# Designing a nanobody against a YhcH/YjgK/YiaL family protein

Target, a bacterial YhcH/YjgK/YiaL family protein: MAIFGKLDCIKNQIKEDNFQLAFNYLENISNDIFEIKNGDCVKELINENMFVLKQTYFSKPRSECFFESHKKYIDIQYIVKGSEIMDVSHIDDLEITEAYNEEKDFTKYSTKNEFSSLHIKEKELAIFYPSDGHQPCIKVDKTEQIYKVVIKISTNS

Starting nanobody, numbered sequentially along the chain: DVQLVESGGGLVQPGGSLRLSCAYSGSTFGISSIDWYRQAPGKERELVAGIKFLFGRFADSTNYADSVKGRFTISRDSAKNTVYLQMNSLKPEDTAVYYCNAKITFRLGSKDYWGQGTQVTVSS

Predicted structure:
């Protein structure tokens, strides 16, 4: 079940060690993320069960976005600068448009059904478990550049 | 610790083709990129081509040295844990030992792993 809120609040609610390590990473993000070129992604290893993706991109109209899910990892998506909408729906309520890719840990979906929408702002995060289909990168009002950190926590640790 | 084994080198005539393989094994989870370098006798090791391992919705990213653009292609077969360097239109100046490198990036630095290299010789 998806979780969202301010980092400062969520850190006090989720005490599991892997999550605490991830939240400590997020509290200590350096300014080098702002040097990443638009559309690029940097991968950093934390440990055998956890890695980080640092990303920047321009938010898009919802019609240009898609739902996705991951089987091997839990997503912590943290907004460093900017804001975006992340749609959320259980994967059982979504229709697969691209089958699971083992290498990328990625399934793509679409839906005609209702879904929830999260407005995630600077210093806020969402946590998506494998059953949480999510459609991120959606512009709030207008296109803006988003700086995001995604922490992947292995489900099999 | 990551182990890398290069193969596919050999002797080839100018204009010919070779495909190099870099098999990676061990603690491969954290690999962020695999790069091919080459070193000719008496020269410094130089980057030839690289592939950045991206995740999720992102396609892998590739880059090439200017001297090999249009002639060399880097690719990955993740099912075989292997990165390939397809080398076409080979020239005598491509003669070198070719090394693959795996990089694991951490917040405060990176760690590089190297193979032992494979010889490519382009001569008539």
């Amino acid at each position: 079940m998806a979780i969202f809120g301010k980092l400062d609040c969520i850190k006090n609610q989720i005490k599991e060690d892997n999550f605490q390590l991830a939240f400590n990473y997020l509290e200590n993000i350096s300014n080098d993320i702002f040097e990443i070129k638009n559309g690029d992604c940097v991968k950093e290893l934390i440990n055998e069960n956890m890695f980080v993706l640092k990303q920047t991109y321009f938010s898009k109209p919802r019609s240009e976005c898609f739902f996705e899910s991951h089987k091997k990892y839990i997503d912590i998506q943290y907004i460093v600068k900017g804001s975006e909408i992340m749609d959320v729906s259980h994967i059982d309520d979504l229709e697969i448009t691209e089958a699971y890719n083992e290498e990328k840990d990625f399934t793509k979906y679409s839906t005609k059904n209702e879904f929830s929408s999260l407005h995630i702002k600077e210093k806020e995060l969402a946590i998506f478990y494998p059953s949480d289909g999510h459609q991120p990168c959606i512009k709030v009002d207008k296109t803006e550049q988003i700086y995001k950190v995604v922490i992947k926590i292995s489900t099999n640790s | 610790d990551v182990q890398l084994v290069e193969s596919g080198g050999g002797l080839v005539q100018p204009g010919g083709s070779l495909r190099l393989s870099c098999a990676y094994s061990g603690s491969t989870f954290g690999i962020s990129s695999i790069d091919w370098y080459r070193q000719a006798p008496g020269k410094e090791r130089e980057l030839v081509a690289g592939i950045k391992f991206l995740f999720g919705r992102f396609a892998d990213s590739t880059n090439y040295a200017d001297s090999v653009k249009g002639r060399f292609t880097i690719s990955r077969d993740s099912a075989k844990n292997t990165v390939y360097l397809q080398m076409n239109s080979l020239k005598p100046e491509d003669t070198a030992v070719y090394y693959c490198n795996a990089k694991i990036t951490f917040r405060l630095g990176s760690k590089d792993y190297w193979g032992q290299g494979t010889q490519v010789t382009v001569s008539s």

Every structure and outcome here comes from computational prediction rather than measurement.

## T to I at position 105, F to Y at position 106

Compare this CDR3 variant with the starting design: which is predicted to bind more tightly?

The variant. Binder I105 keeps threonine's backbone hydrogen bond to target L45 and adds side-chain contact with target E44, perhaps burying more surface. Binder Y106 rests against L45 as phenylalanine does. The pair is carried forward into the template, the best design so far.

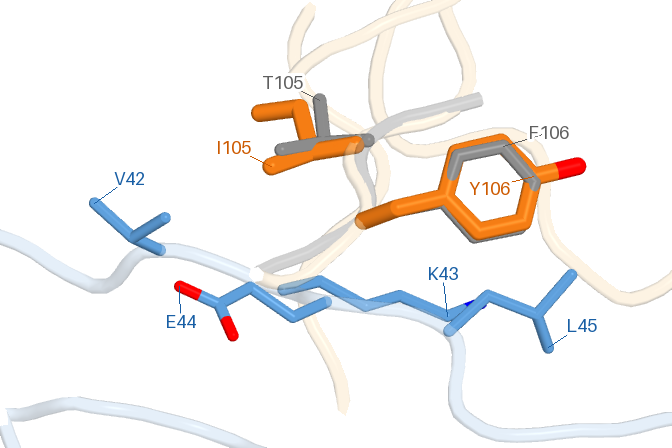
T to I at position 105 and F to Y at position 106 near target E44 and L45, with old side chains gray, new ones orange and target residues blue. These views use one predicted model apiece and draw its polar contacts as dashes; the text follows the consensus of the predictions, so the two can differ.

## L to G at position 54, G to N at position 56

Would you expect these CDR2 changes to help the binder engage the target?

Yes, they should help. Binder position 54 gives up contact with target C41 and a hydrogen bond to target K104. Binder N56, however, keeps glycine's backbone bond to K104, meets target H70, and adds hydrogen bonds to target K152 and the backbone of K104 and D105. An amide, which both donates and accepts hydrogen bonds, plausibly suits this polar site. Both changes join the template.

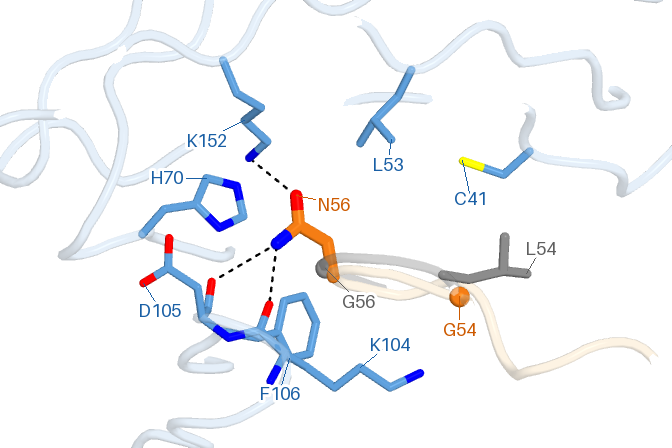
L to G at position 54 and G to N at position 56, with target C41, H70, K104, D105 and K152.

## F to Y at position 29, Y to P at position 106

Suppose these changes were introduced into CDR1 and CDR3. What would happen to binding?

It is predicted to weaken greatly. Binder Y29 keeps the backbone bond to target K43 and contact with L45 and E48, but loses N47 and F51. Binder P106 only grazes target E44 and L45, and its ring may constrain the loop unfavorably. The template stays.

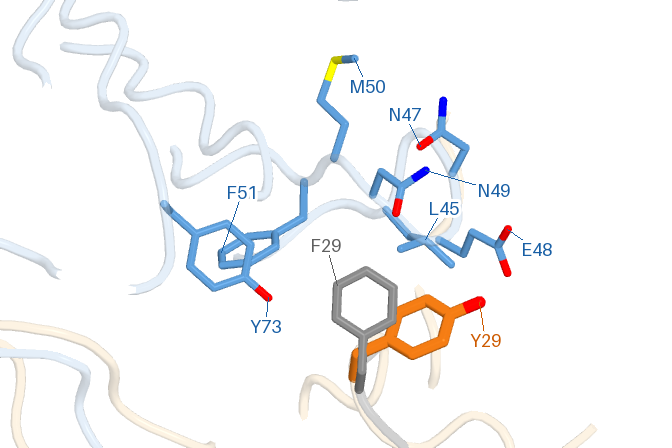
F to Y at position 29, with target L45, N47, E48 and F51.

## R to Q at position 57, Y to E at position 106

Which is predicted to bind more tightly, this variant or the template?

The template, by a wide margin. In CDR2, binder Q57 trades arginine's salt bridge with target E68 for a hydrogen bond and gains bonds to target K60 and F66. Binder E106 loses hold of target L45, and its charge may be unwelcome near target E44. The whole pose shifts, pulling binder F55 off target F51 and Y73. Either change could be responsible.

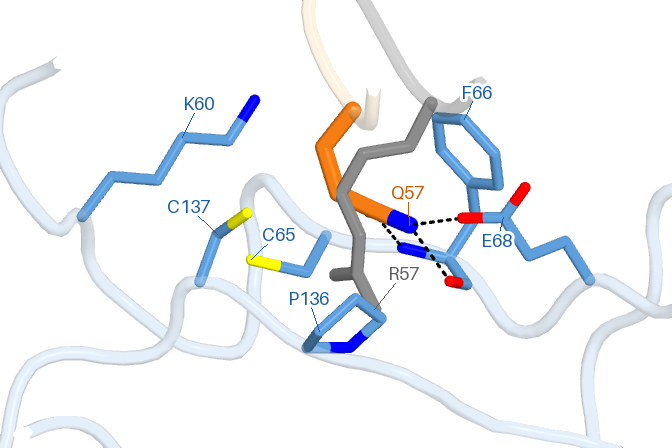
R to Q at position 57, with the old binder laid onto the new pose beside target K60, F66 and E68.

## F to Y at position 29

Would you expect this change on its own to help engagement?

No, predicted engagement seems unaffected, and the template stays. Binder Y29 again loses target N47 and F51 while retaining K43, L45 and E48, so the lost contacts appear dispensable. This points to P106 as the likely problem in the earlier pairing.

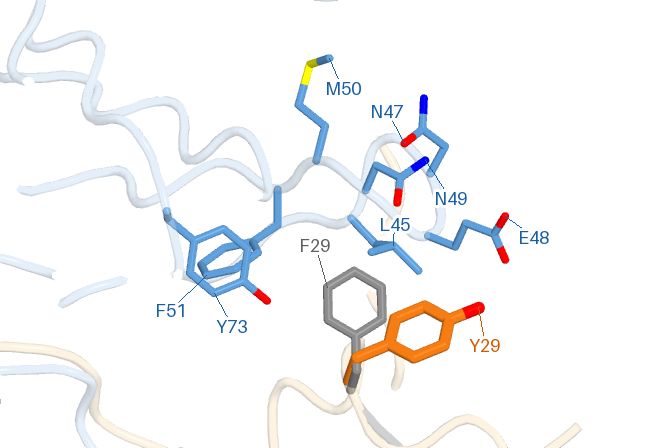
F to Y at position 29, beside target L45, N47, E48 and F51.

## F to L at position 58, Y to T at position 106

Suppose both rings were replaced in this way. What would happen to binding?

Probably little change at all, so the template is kept. In CDR2, binder L58 preserves contact with target C41 and Q55 and the backbone bond to K104. Binder T106 merely brushes target E44 and L45, while binder R57 and S61 gain hydrogen bonds to target F66 and D40, respectively. Neither ring seems essential.

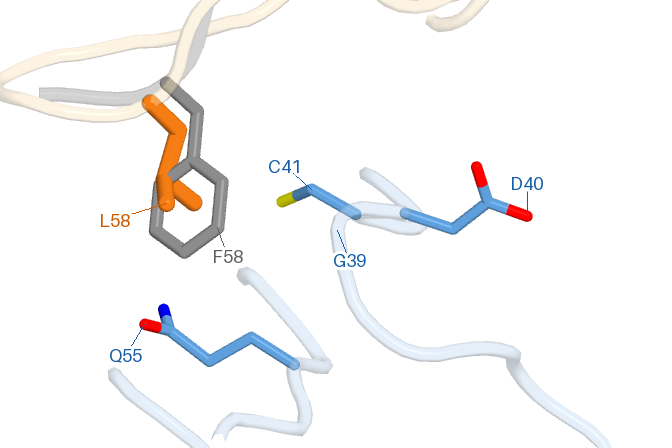
F to L at position 58, with target G39, D40, C41 and Q55.

## F to Y at position 29, G to M at position 30

Compare this CDR1 variant with the template: which should bind more tightly?

The template should. Binder M30 reaches target L45, which glycine hardly touches, and binder S32 gains a bond to the backbone of target K43. Binder Y29, though, retains only its backbone bond to K43. Since Y29 alone is tolerated, methionine may crowd it or cost the loop useful flexibility.

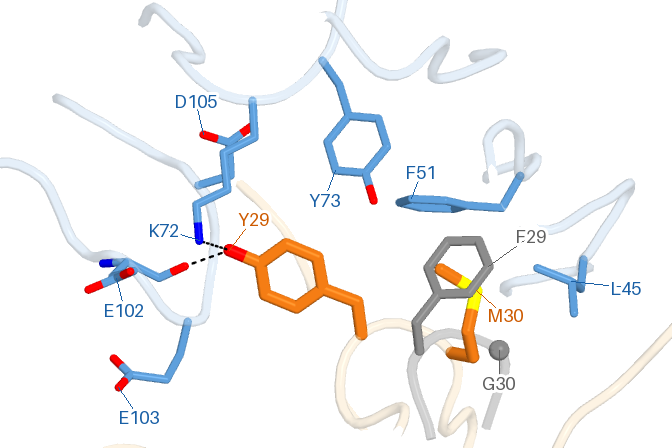
F to Y at position 29 and G to M at position 30, with target L45, F51 and Y73.

## N to P at position 56

Would you expect proline in CDR2 to help engagement?

No, it should hinder engagement, and it is not kept. Proline has neither a backbone NH nor a polar side chain. It touches target F106 but loses asparagine's bonds to target K104, D105 and K152. Neighboring binder F55 also leaves target Y73, K104 and D105, suggesting that N56 helps seat that ring.

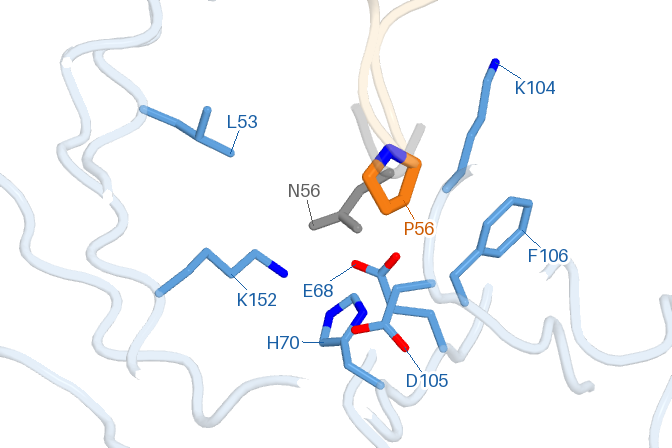
N to P at position 56, with target H70, K104, D105, F106 and K152.

## F to L at position 29, N to G at position 56

Suppose these two smaller residues were introduced. What would happen to binding?

It would probably weaken, so the template stands. Binder L29 still contacts target K43, L45 and F51 but loses N47 and E48. Binder G56 forms none of asparagine's hydrogen bonds, and binder F55 slips from target K104 and D105. The CDR2 losses are a plausible cause, although this pair cannot establish that.

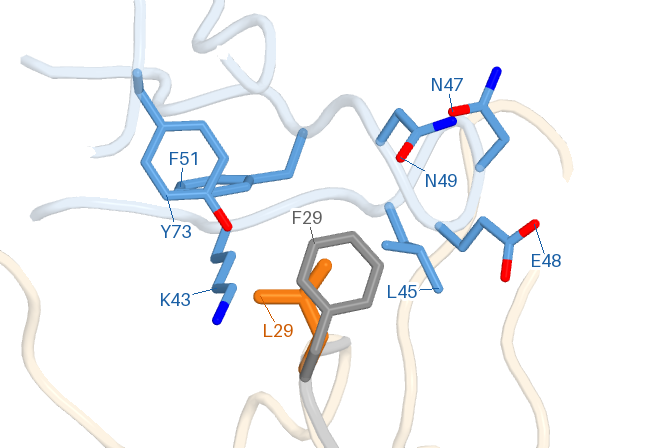
F to L at position 29, with target K43, L45, N47, E48 and F51.

## S to D at position 32, N to T at position 56

Which is predicted to bind more tightly, this variant or the template?

The template. In CDR1, binder D32 bonds to the backbone of target K43, a residue serine scarcely touches. Binder T56 keeps contact with target H70 and the backbone bond to K104, but loses the other hydrogen bonds, including those to D105 and K152. Threonine's short hydroxyl arm may be unable to replace the amide.

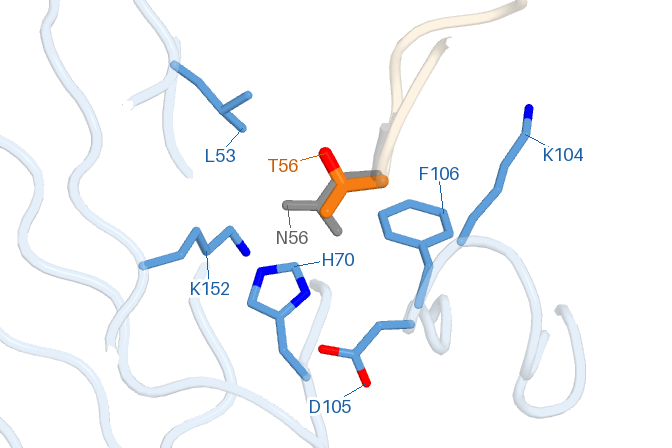
N to T at position 56, with target H70, K104, D105 and K152.

## N to G at position 56, Y to F at position 106

Would you expect restoring these two starting residues to help engagement?

No, it should hinder engagement, and neither is kept. Binder F106 lies against target L45 just as tyrosine does. Binder G56 retains only the backbone bond to target K104, so the missing amide is the likelier explanation.

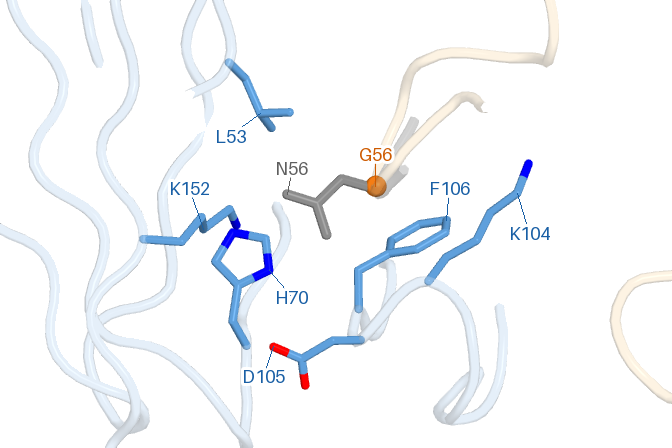
N to G at position 56, with target H70, K104, D105 and K152.

## I to W at position 104

Suppose this larger residue were placed in CDR3. What would happen to binding?

It would probably weaken, leaving the template in place. Binder W104 touches target L45, as isoleucine does, and finds no new partner. Binder S32 gains a bond to target K43, but binder I105 loses target E44. The bulky ring may displace its neighbor.

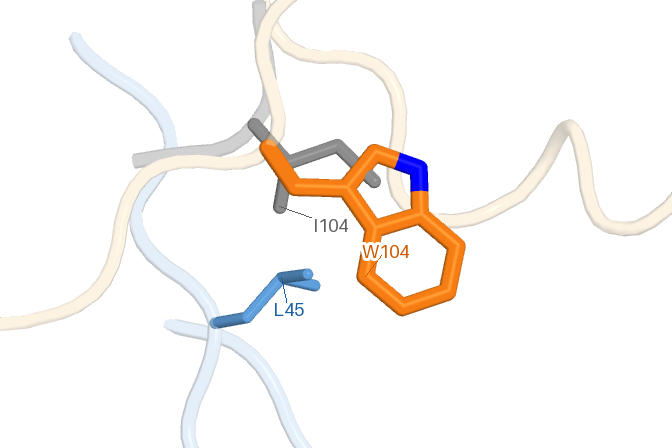
I to W at position 104, beside target L45.

## N to G at position 56, D to N at position 112

Compare this variant with the template: which should bind more tightly?

The template should. Binder position 112, in CDR3, makes no lasting target contact with either residue. Binder G56 only skims target K104 and F106. The lost hydrogen bonds probably outweigh a salt bridge gained between binder framework residue R76 and target E103.

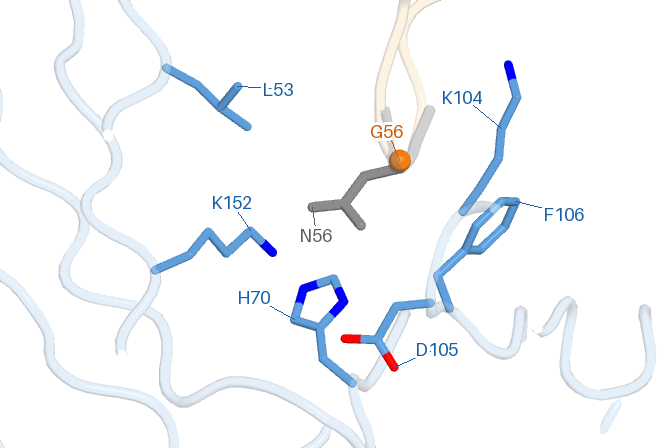
N to G at position 56, with target K104, D105, F106 and K152.

## Y to F at position 106

Would you expect removing this hydroxyl to help engagement?

No, predicted engagement seems unaffected, and Y106 stays. Both rings lie against target L45. This suggests that I105 supplies the first variant's gain, and that G56 explains the decline when paired with binder F106.

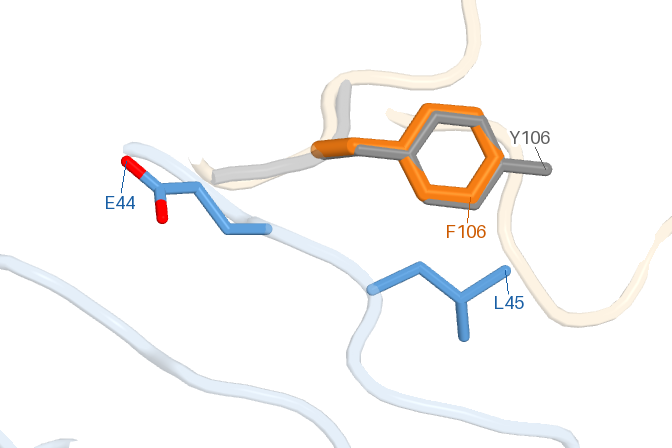
Y to F at position 106, with target E44 and L45.

## K to L at position 52

Suppose leucine were introduced here in CDR2. What would happen to binding?

It would likely improve. Binder K52 forms a salt bridge with target D40 in the starting design, but has no stable partner in the template. L52 settles against D40, and binder framework residue S61 hydrogen-bonds to that aspartate. A compact side chain that makes contact may serve better than a flexible, unpaired charge. L52 joins the template.

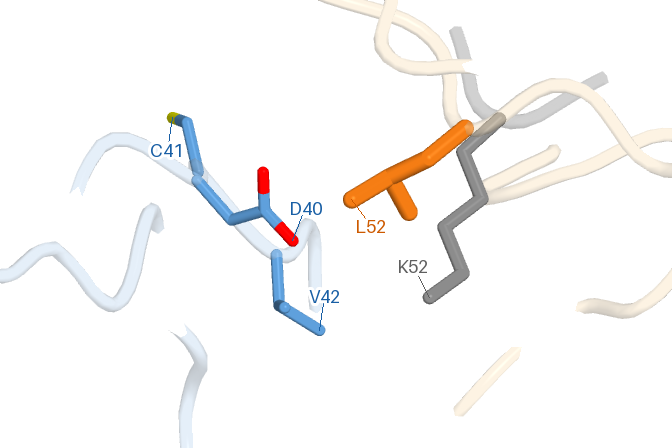
K to L at position 52, with target D40, C41 and V42.

## F to N at position 29, Y to L at position 106

Which is predicted to bind more tightly, this variant or the updated template?

Neither; they look equivalent, so the template stays. Binder N29 keeps the backbone bond to target K43 but loses L45, E48, F51 and Y73. Binder L106 only brushes target E44 and L45. The contacts do not explain why losing so much costs so little.

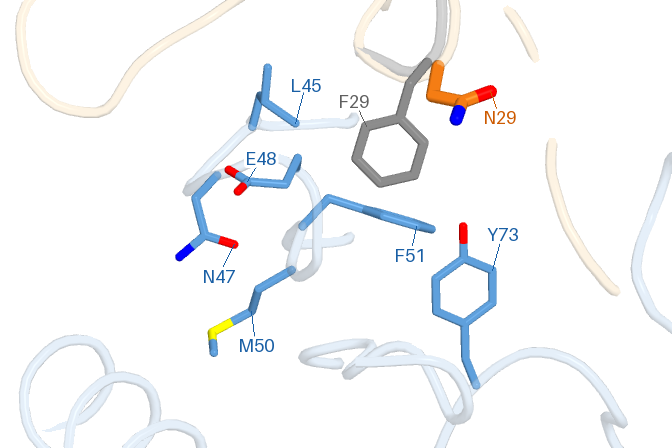
F to N at position 29, with target L45, E48, F51 and Y73.

## R to Q at position 57, I to Y at position 105

Would you expect this pair to help engagement?

No, it should hinder engagement, and it is not kept. Binder Y105 preserves contact with target E44 and the backbone bond to L45, and adds V42. Binder Q57 retains target F66 but loses F106, P136 and the E68 salt bridge. Both variants with Q57 fare worse, which suggests that arginine matters, though neither isolates it.

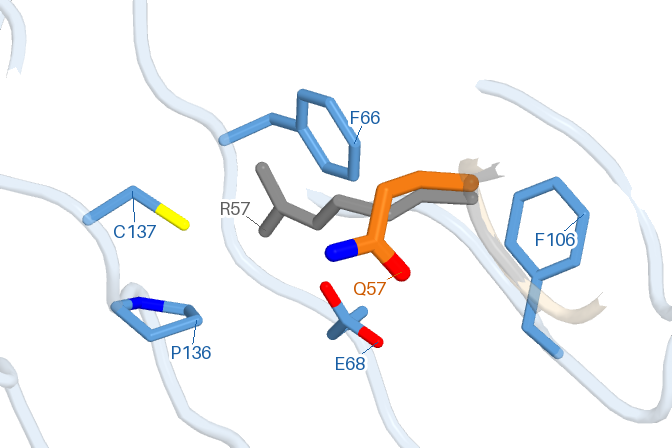
R to Q at position 57, with target F66, E68, F106 and P136.

## The resulting design

The best design carries L52, G54, N56, I105 and Y106. It is predicted to bind far better than the starting nanobody, with a confidently modelled interface.

Its sequence: DVQLVESGGGLVQPGGSLRLSCAYSGSTFGISSIDWYRQAPGKERELVAGILFGFNRFADSTNYADSVKGRFTISRDSAKNTVYLQMNSLKPEDTAVYYCNAKIIYRLGSKDYWGQGTQVTVSS

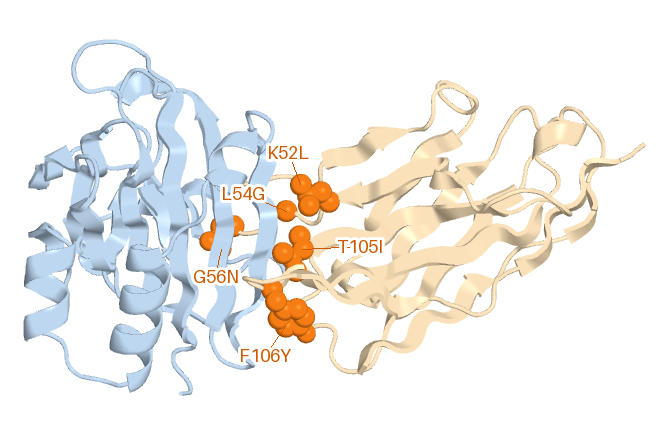
The final complex, with the target pale blue, the binder pale orange and side chains that differ from the start shown as orange spheres.

## What this target wants from a binder

The predictions favor an interface centered on CDR2. The clearest preference is asparagine at binder position 56, bonding to target K104, D105 and K152; every variant that replaces it with glycine, threonine or proline fares worse. Beside it, binder F55, never itself changed, sits among target F51, L53 and Y73, and binder R57 probably earns its place by pairing with target E68. Leucine is favored over lysine at binder position 52, while position 58 appears to accept either phenylalanine or leucine.

In CDR3, the predictions favor isoleucine at binder positions 104 and 105, against target L45 and E44, with the backbone bond to L45 intact. Binder positions 29 and 106 tolerate several side chains, although every residue tried at 29 keeps the backbone bond to target K43.

The predictions argue against tryptophan at binder position 104. On the less direct evidence of paired changes, they also discourage methionine at 30, glutamine at 57, and proline or glutamate at 106.